Researcher: The target is a bacterial thioredoxin-dependent peroxiredoxin: MLQIGDQAPDFTLRTTTGATFRLAEQRGQRAIVLYFYPKDDTPGCTAEACSFRDQYEDFQDLGAEVIGVSSDSEASHQKFTQKHRLPFPLLADEGGKVRKLYEVPRSLLGILPGRVTFVIDKQGVIQYIFNSMQRATDHVSKAKEVLAGLAR

The starting nanobody, numbered sequentially along its chain, is: QVQLQESGGGLVQPGGSLRLSCAASGFDPRYPYMSWVRQAPGEGREWVSSINIGGGFLYYADSVKGRFTIARDNVKNTLYLLMDSLKSDDTAVYYCARTFHPELPSEDDYWGQGTQVTVSS

Computed backbone of the complex, before any changes:
């Protein structure tokens, strides 16, 4: 099971526009807030994404990129991004391979994909893991607190 | 309020290089990126590259990675696109834009007038 202090597993996925995102290429460049969410355009997922959006300048000021991951298609991500003017990339984990690689637990007795946020520093080390399905916007405030502590 | 003016386009041979410039003015915090977007004849707009206003986050489309470099001069408030190893497929009008998303341009972003780049032998 992934723990704080582990190297975040590398992966490659396609972004909102179909561009290639590889996690290892971010090392030395930026911290990553990697958040896994169940599904585009649902109330909890929308609240989470909009809270990241509304605080996005703070994340960039702390040297972090915000990256959302769901199993929705690139086309679904484009609609979700445009509808809510999300200023950060969403990654299409079709088939759930990266969710499985990150050991994101399912919720509601295995019925729904879980909601988990990883804070990954510039060296690619996991500094925080927050798992909560119901407290969708707490993912944002907790990630920001962790990053602020790292910027010291 | 945001004003954008591109320059530096022209005719080059395949394998050649160009530097595009975009003089920018104005401020709108809802648009945290400066971007290059291109449009080939008869095609839709294609995102090329972006940089955040703070300058620490650079983004490139797969088709230009390793060949193009985005940069910003904060003193002159000028955005650059250094294009090397140009190919005929790079022929397009290149727009400077002030965008809300690093990779997904929108019609309600701020747009410059465009500068023509033609790669032809």

Modeller: Every structure and effect on binding here is a computed prediction, presumably a reasonable guess, and none is measured.

Researcher: Binder L58 grazes target R30, and F100 rests against target R85 and L86. Would L58→D with F100→E hurt binding?

Modeller: Yes, it's predicted to hurt badly. No reliable bound arrangement emerges. Burying new negative charges may be costly, but neither replacement can be blamed alone.

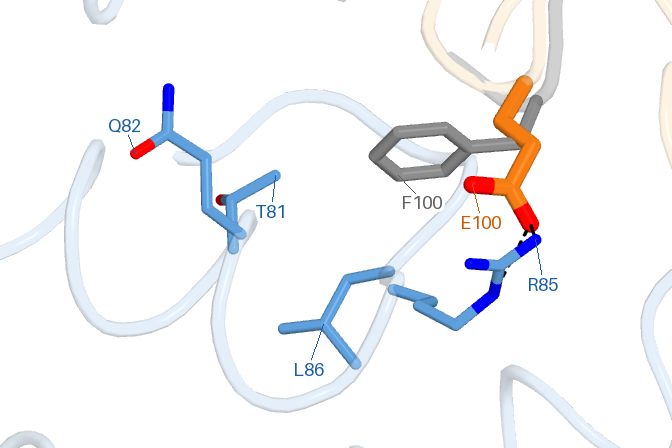
F100→E near target T81, Q82, R85 and L86, with the old side chain gray, the new one orange and target residues blue. Throughout, dashed lines are the polar contacts of just the one model drawn; a bond that most other predictions lack is treated as absent in the text.

Researcher: Binder S106 just reaches target Q82. Does S106→A give better affinity than the template, our best design so far?

Modeller: No, predicted affinity is about equal, so the template stays. Alanine makes no lasting contact, suggesting the hydroxyl contributes little.

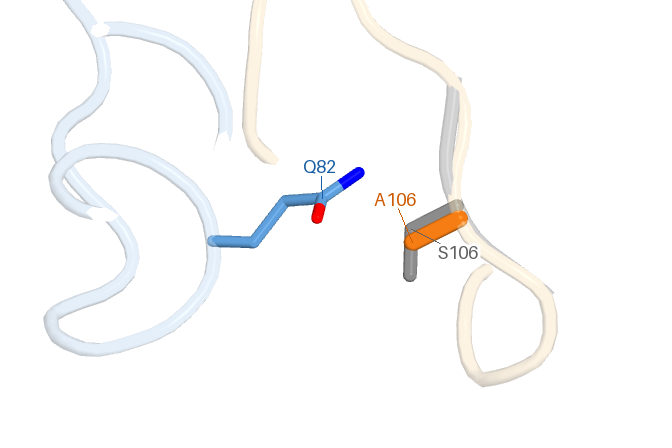
S106→A beside target Q82.

Researcher: Would L58→I, at the binder position grazing target R30, make the binder better?

Modeller: Probably not; it looks worse. Isoleucine grazes R30 too, so the contacts don't explain the decline.

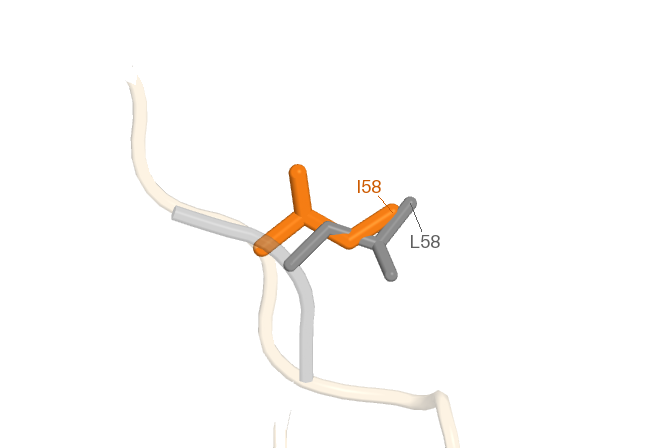
L58→I, with no target residue near enough to draw.

Researcher: Binder Y59 hydrogen-bonds to target E65, while F100 covers target R85 and L86. Is Y59→N with F100→Q harmful or helpful?

Modeller: Harmful, apparently. N59 only skims target T15, A19 and T20, probably being too short for E65. Q100 lies against target R85 and P87, hydrogen-bonding to R85's backbone. Binder F57 also loses target R30, G63 and A64.

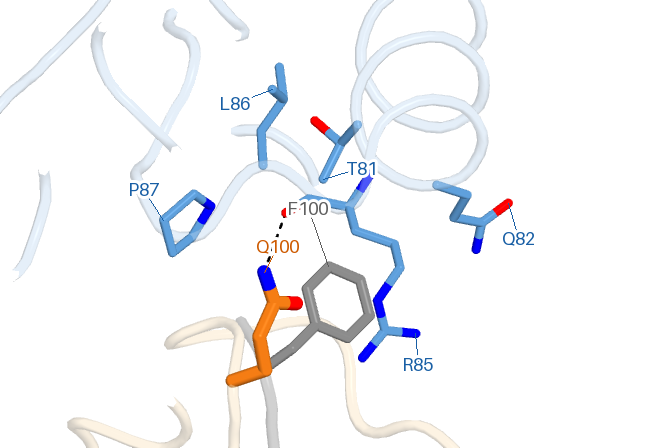
F100→Q near target T81, Q82, R85, L86 and P87.

Researcher: Binder L104 nestles among target T17, Q78, T81 and Q82. Would L104→I, with F100→M beside target R85 and L86, hurt binding?

Modeller: Yes, it's predicted to hurt. I104 meets target T16, T17 and T81 but leaves the helical Q78 and Q82, while M100 trades target L86 for P87. Both remain hydrophobic, so shape probably matters.

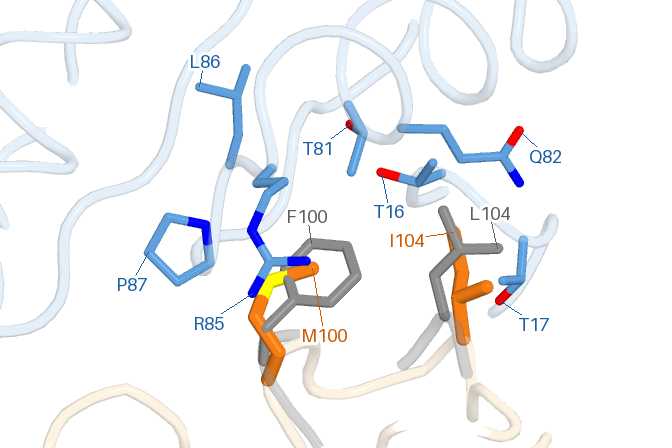
L104→I and F100→M near target T16, T17, T81, R85, L86 and P87.

Researcher: Binder E103 hydrogen-bonds to target T15 and T17. Does E103→Q, again with F100→M, improve on the template's affinity?

Modeller: No, predicted affinity is far poorer. M100 again meets target R85 and P87. Q103 touches both threonines but bonds only to T15. A carboxylate may suit these paired hydroxyls better, though this variant doesn't isolate that.

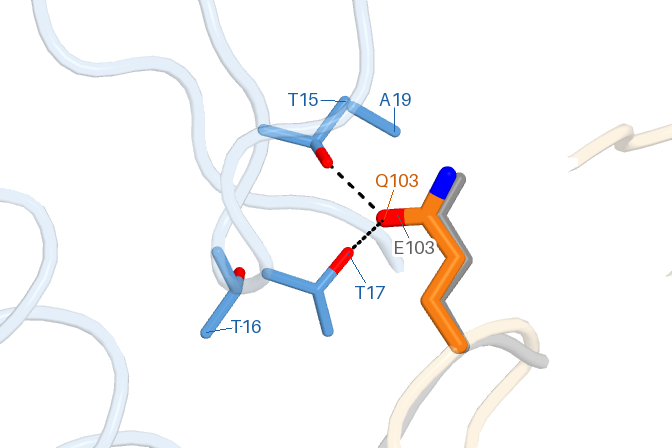
E103→Q near target T15, T16, T17 and A19.

Researcher: Would L104→S, changing the leucine against target T17, Q78, T81 and Q82, make the binder better?

Modeller: Probably not; it looks much worse. The binder has no convincing placement. Serine is presumably too small and polar to fill the space between the target's loop and helix.

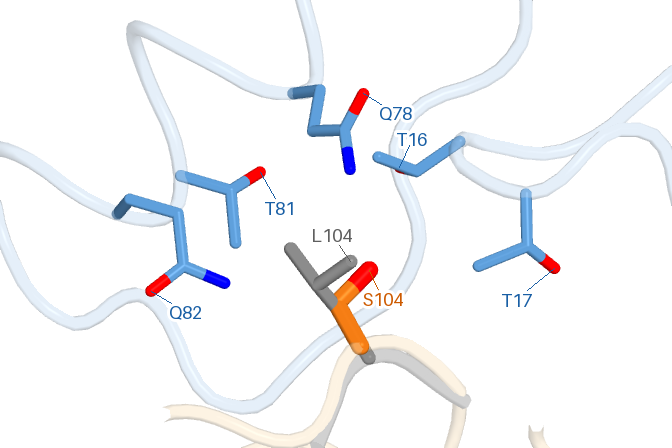
L104→S near target T16, T17, Q78, T81 and Q82.

Researcher: Binder F57 lies across target R30, Q60, G63, A64 and E65. Is F57→I harmful or helpful?

Modeller: Harmful, apparently. Of those, isoleucine keeps only R30 and E65. This broad patch seems to prefer a flat ring to a compact, branched side chain.

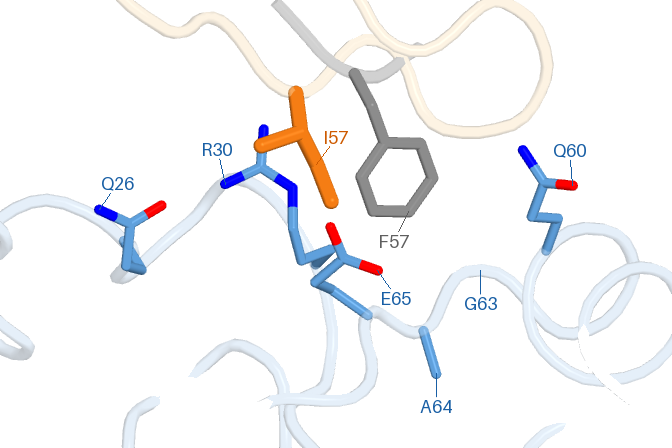
F57→I near target R30, Q60, G63, A64 and E65.

Researcher: Binder P102 sits against target P89. Would P102→K hurt how the binder sticks?

Modeller: Yes, it's expected to hurt. Lysine still reaches P89, but binder Y33 loses its hydrogen bond to target P87's backbone, and binder D62 loses one to target T20. Proline's rigidity may help position the interface.

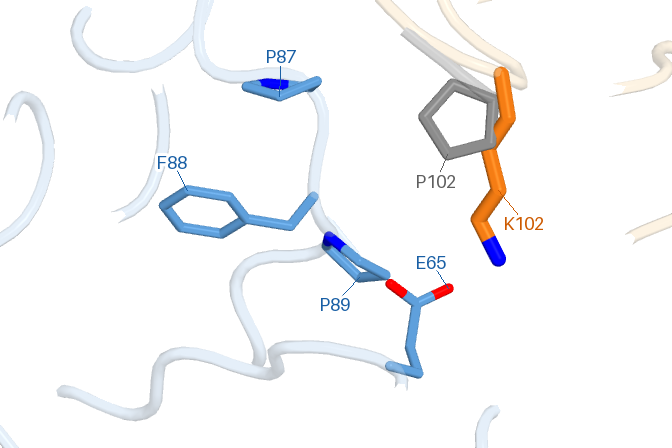
P102→K near target E65, P87, F88 and P89.

Researcher: Does F100→W alone, enlarging the binder's ring against target R85 and L86, give better affinity?

Modeller: Yes, better predicted affinity, and this variant becomes the template. Tryptophan keeps both contacts and adds target T81, so its broader face probably covers the site better. Elsewhere, binder N52 gains a hydrogen bond to target Q60, while F57 leaves target G63 and A64.

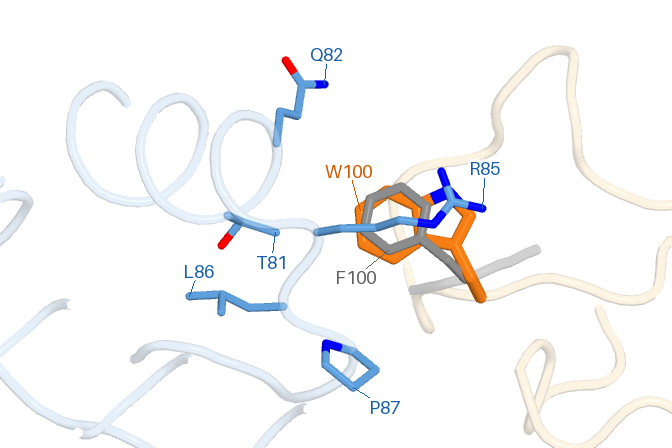
F100→W near target T81, Q82, R85, L86 and P87.

Researcher: Binder P29 brushes target E57, and L104 now contacts target T17, Q78 and T81. Would P29→S with L104→H improve the binder?

Modeller: Probably not; it looks far worse, with no dependable bound structure. Polar histidine may fit leucine's site poorly, echoing serine there, but losing the proline could also matter.

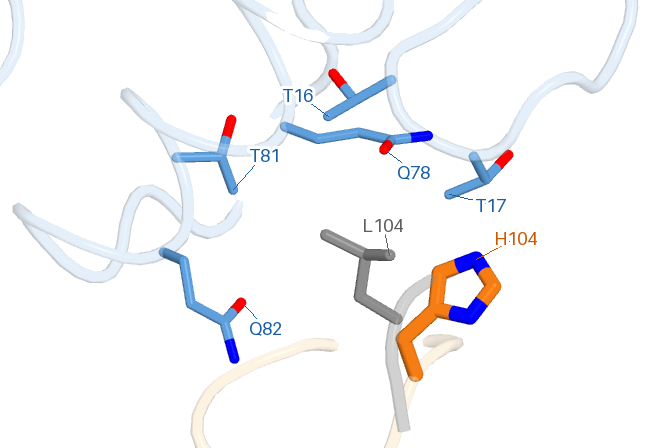
L104→H near target T16, T17, Q78, T81 and Q82.

Researcher: Binder G56 lightly contacts target Q29 and R30. Is G56→F harmful or helpful?

Modeller: Harmful, apparently. The ring finds no stable partner, and binder N52 loses hydrogen bonds to target Y56 and Q60. Glycine may permit a CDR2 turn that phenylalanine strains.

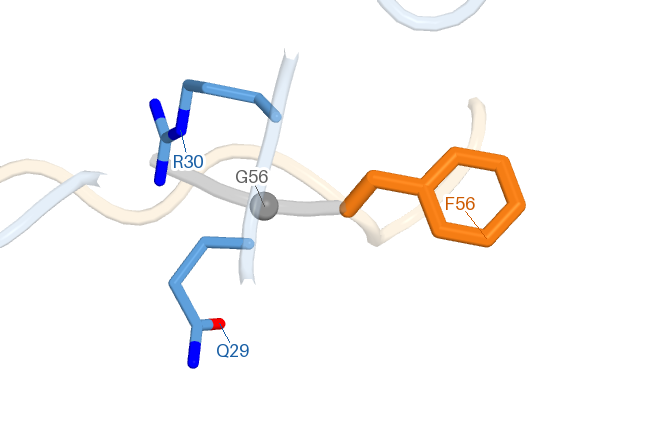
G56→F near target Q29 and R30.

Researcher: Binder Y59 bonds to target E65 and touches P89; W100 covers target T81, R85 and L86. Would Y59→D with W100→Y hurt binding?

Modeller: Yes, it's predicted to hurt severely, leaving no trustworthy complex. Aspartate may repel target E65, and tyrosine offers less surface than tryptophan, but their effects can't be separated.

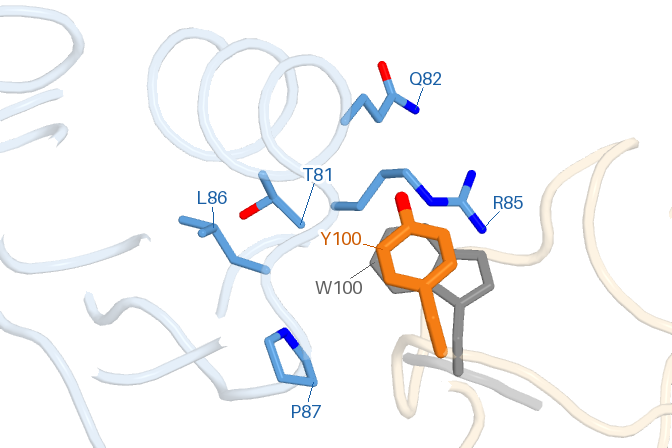
W100→Y near target T81, Q82, R85, L86 and P87.

Researcher: Binder F57 now meets target Q26, R30, I32 and E65, while L58 skims target Q29. Does F57→W with L58→T beat the template's affinity?

Modeller: Yes, modelled affinity is better, and both replacements enter the template. W57 spans target R30, Q60, G63, A64 and E65, while T58 only brushes target Q29 and R30. The larger ring plausibly helps, consistent with isoleucine's poorer showing at 57, though threonine may contribute.

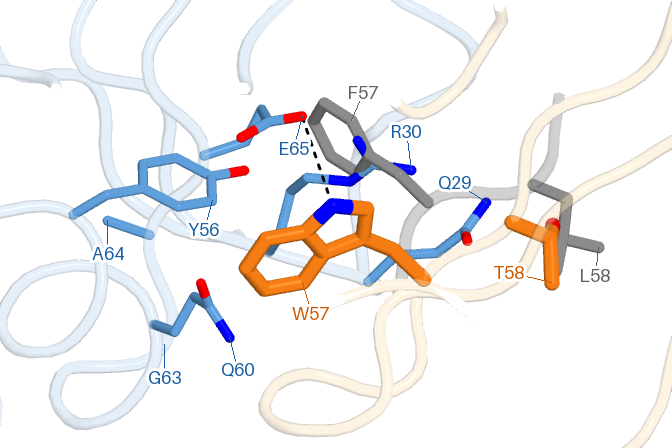
F57→W and L58→T near target Q29, R30, Q60, G63, A64 and E65.

Researcher: Binder P32 and Y33 lean on target Y56. Y33 also touches target P87 and hydrogen-bonds to its backbone and to Y56. Would P32→R with Y33→L make the binder better?

Modeller: Probably not; it looks much worse. The binder shifts, and R32 forms a salt bridge with target E57, but L33 holds no consistent contact and binder Y59 loses its bond to target E65. The new charge pair seemingly cannot replace that anchoring.

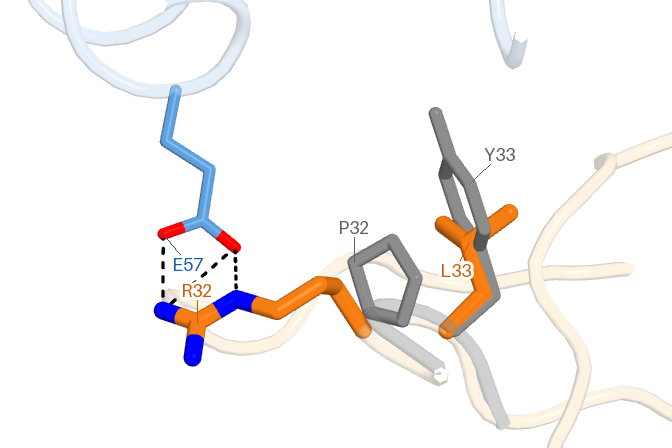
Y33→L and P32→R near target E57, with the old binder overlaid on the new pose.

Researcher: Binder P32 touches target Y56, and Y59 bonds to target E65. Is P32→A with Y59→L harmful or helpful?

Modeller: Very harmful, apparently. Neither new residue maintains target contact. Leucine's side chain cannot hydrogen-bond, and alanine lacks proline's ring, so either loss could be responsible.

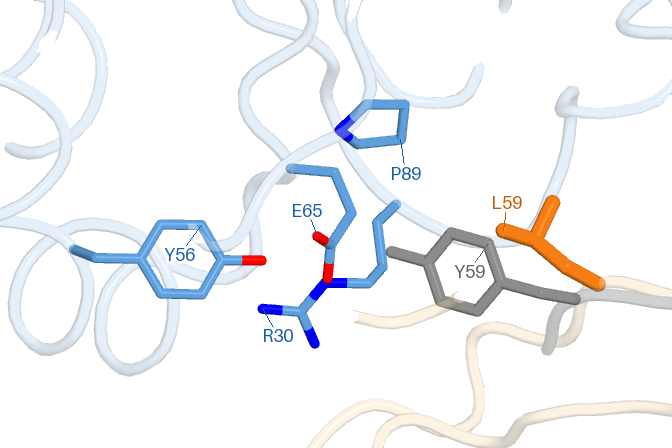
Y59→L near target R30, Y56, E65 and P89.

Researcher: Binder Y33 bonds to target Y56 and P87's backbone, while G54 scarcely reaches target Q60. Would Y33→H with G54→R hurt binding?

Modeller: No, it's actually predicted to help, and this becomes the template. H33 loses the bond to Y56 but stays against that ring and keeps the backbone bond. R54 lies along target E57 and Q60 and forms a salt bridge with target D61. Positive charge likely suits this acidic helix, though neither replacement is isolated.

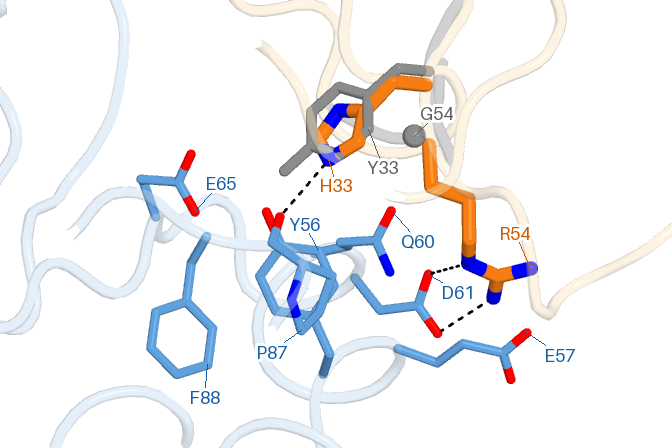
Y33→H and G54→R near target Y56, E57, Q60, D61 and P87.

Researcher: Which design is best overall?

Modeller: The one carrying Y33→H, G54→R, F57→W, L58→T and F100→W, predicted to be far better than the start: QVQLQESGGGLVQPGGSLRLSCAASGFDPRYPHMSWVRQAPGEGREWVSSINIRGGWTYYADSVKGRFTIARDNVKNTLYLLMDSLKSDDTAVYYCARTWHPELPSEDDYWGQGTQVTVSS

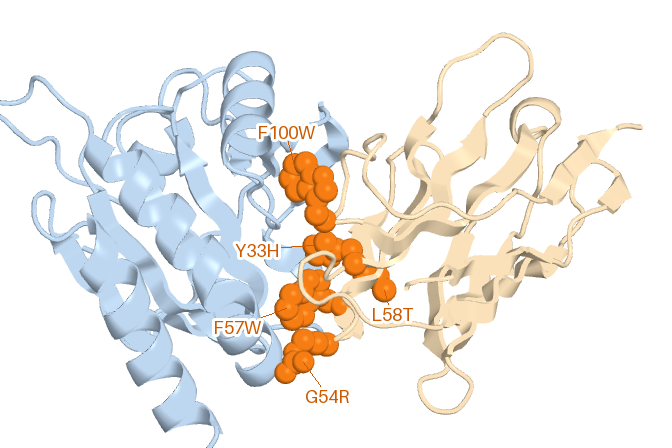
The whole final complex, with the target pale blue, the binder pale orange and side chains that differ from the start as orange spheres.

Researcher: What does this target want from a binder?

Modeller: The predictions favor broad aromatic side chains at binder 100, over target T81, R85 and L86, and at binder 57, across target R30, Q60 and G63 to E65. Only W100's benefit is isolated. They also favor leucine at binder 104, between target T17 and Q78, proline at 102 against target P89, and glycine at 56 in CDR2.

The polar preferences rest on paired replacements and are less certain. They point to binder E103 for target T15 and T17, binder Y59 for target E65, and binder R54 for target D61. Beside target Y56 and P87, they favor binder P32 and a hydrogen-bonding ring at 33. Binder T58 ends up hydrogen-bonded to target Q29.

The predictions argue against shrinking the rings at binder 57 and 100, making 104 small or polar, or giving up hydrogen bonds from 59 and 103. Light contact doesn't make a position free to change: binder 106 tolerates alanine, but phenylalanine at 56 and isoleucine at 58 both look worse.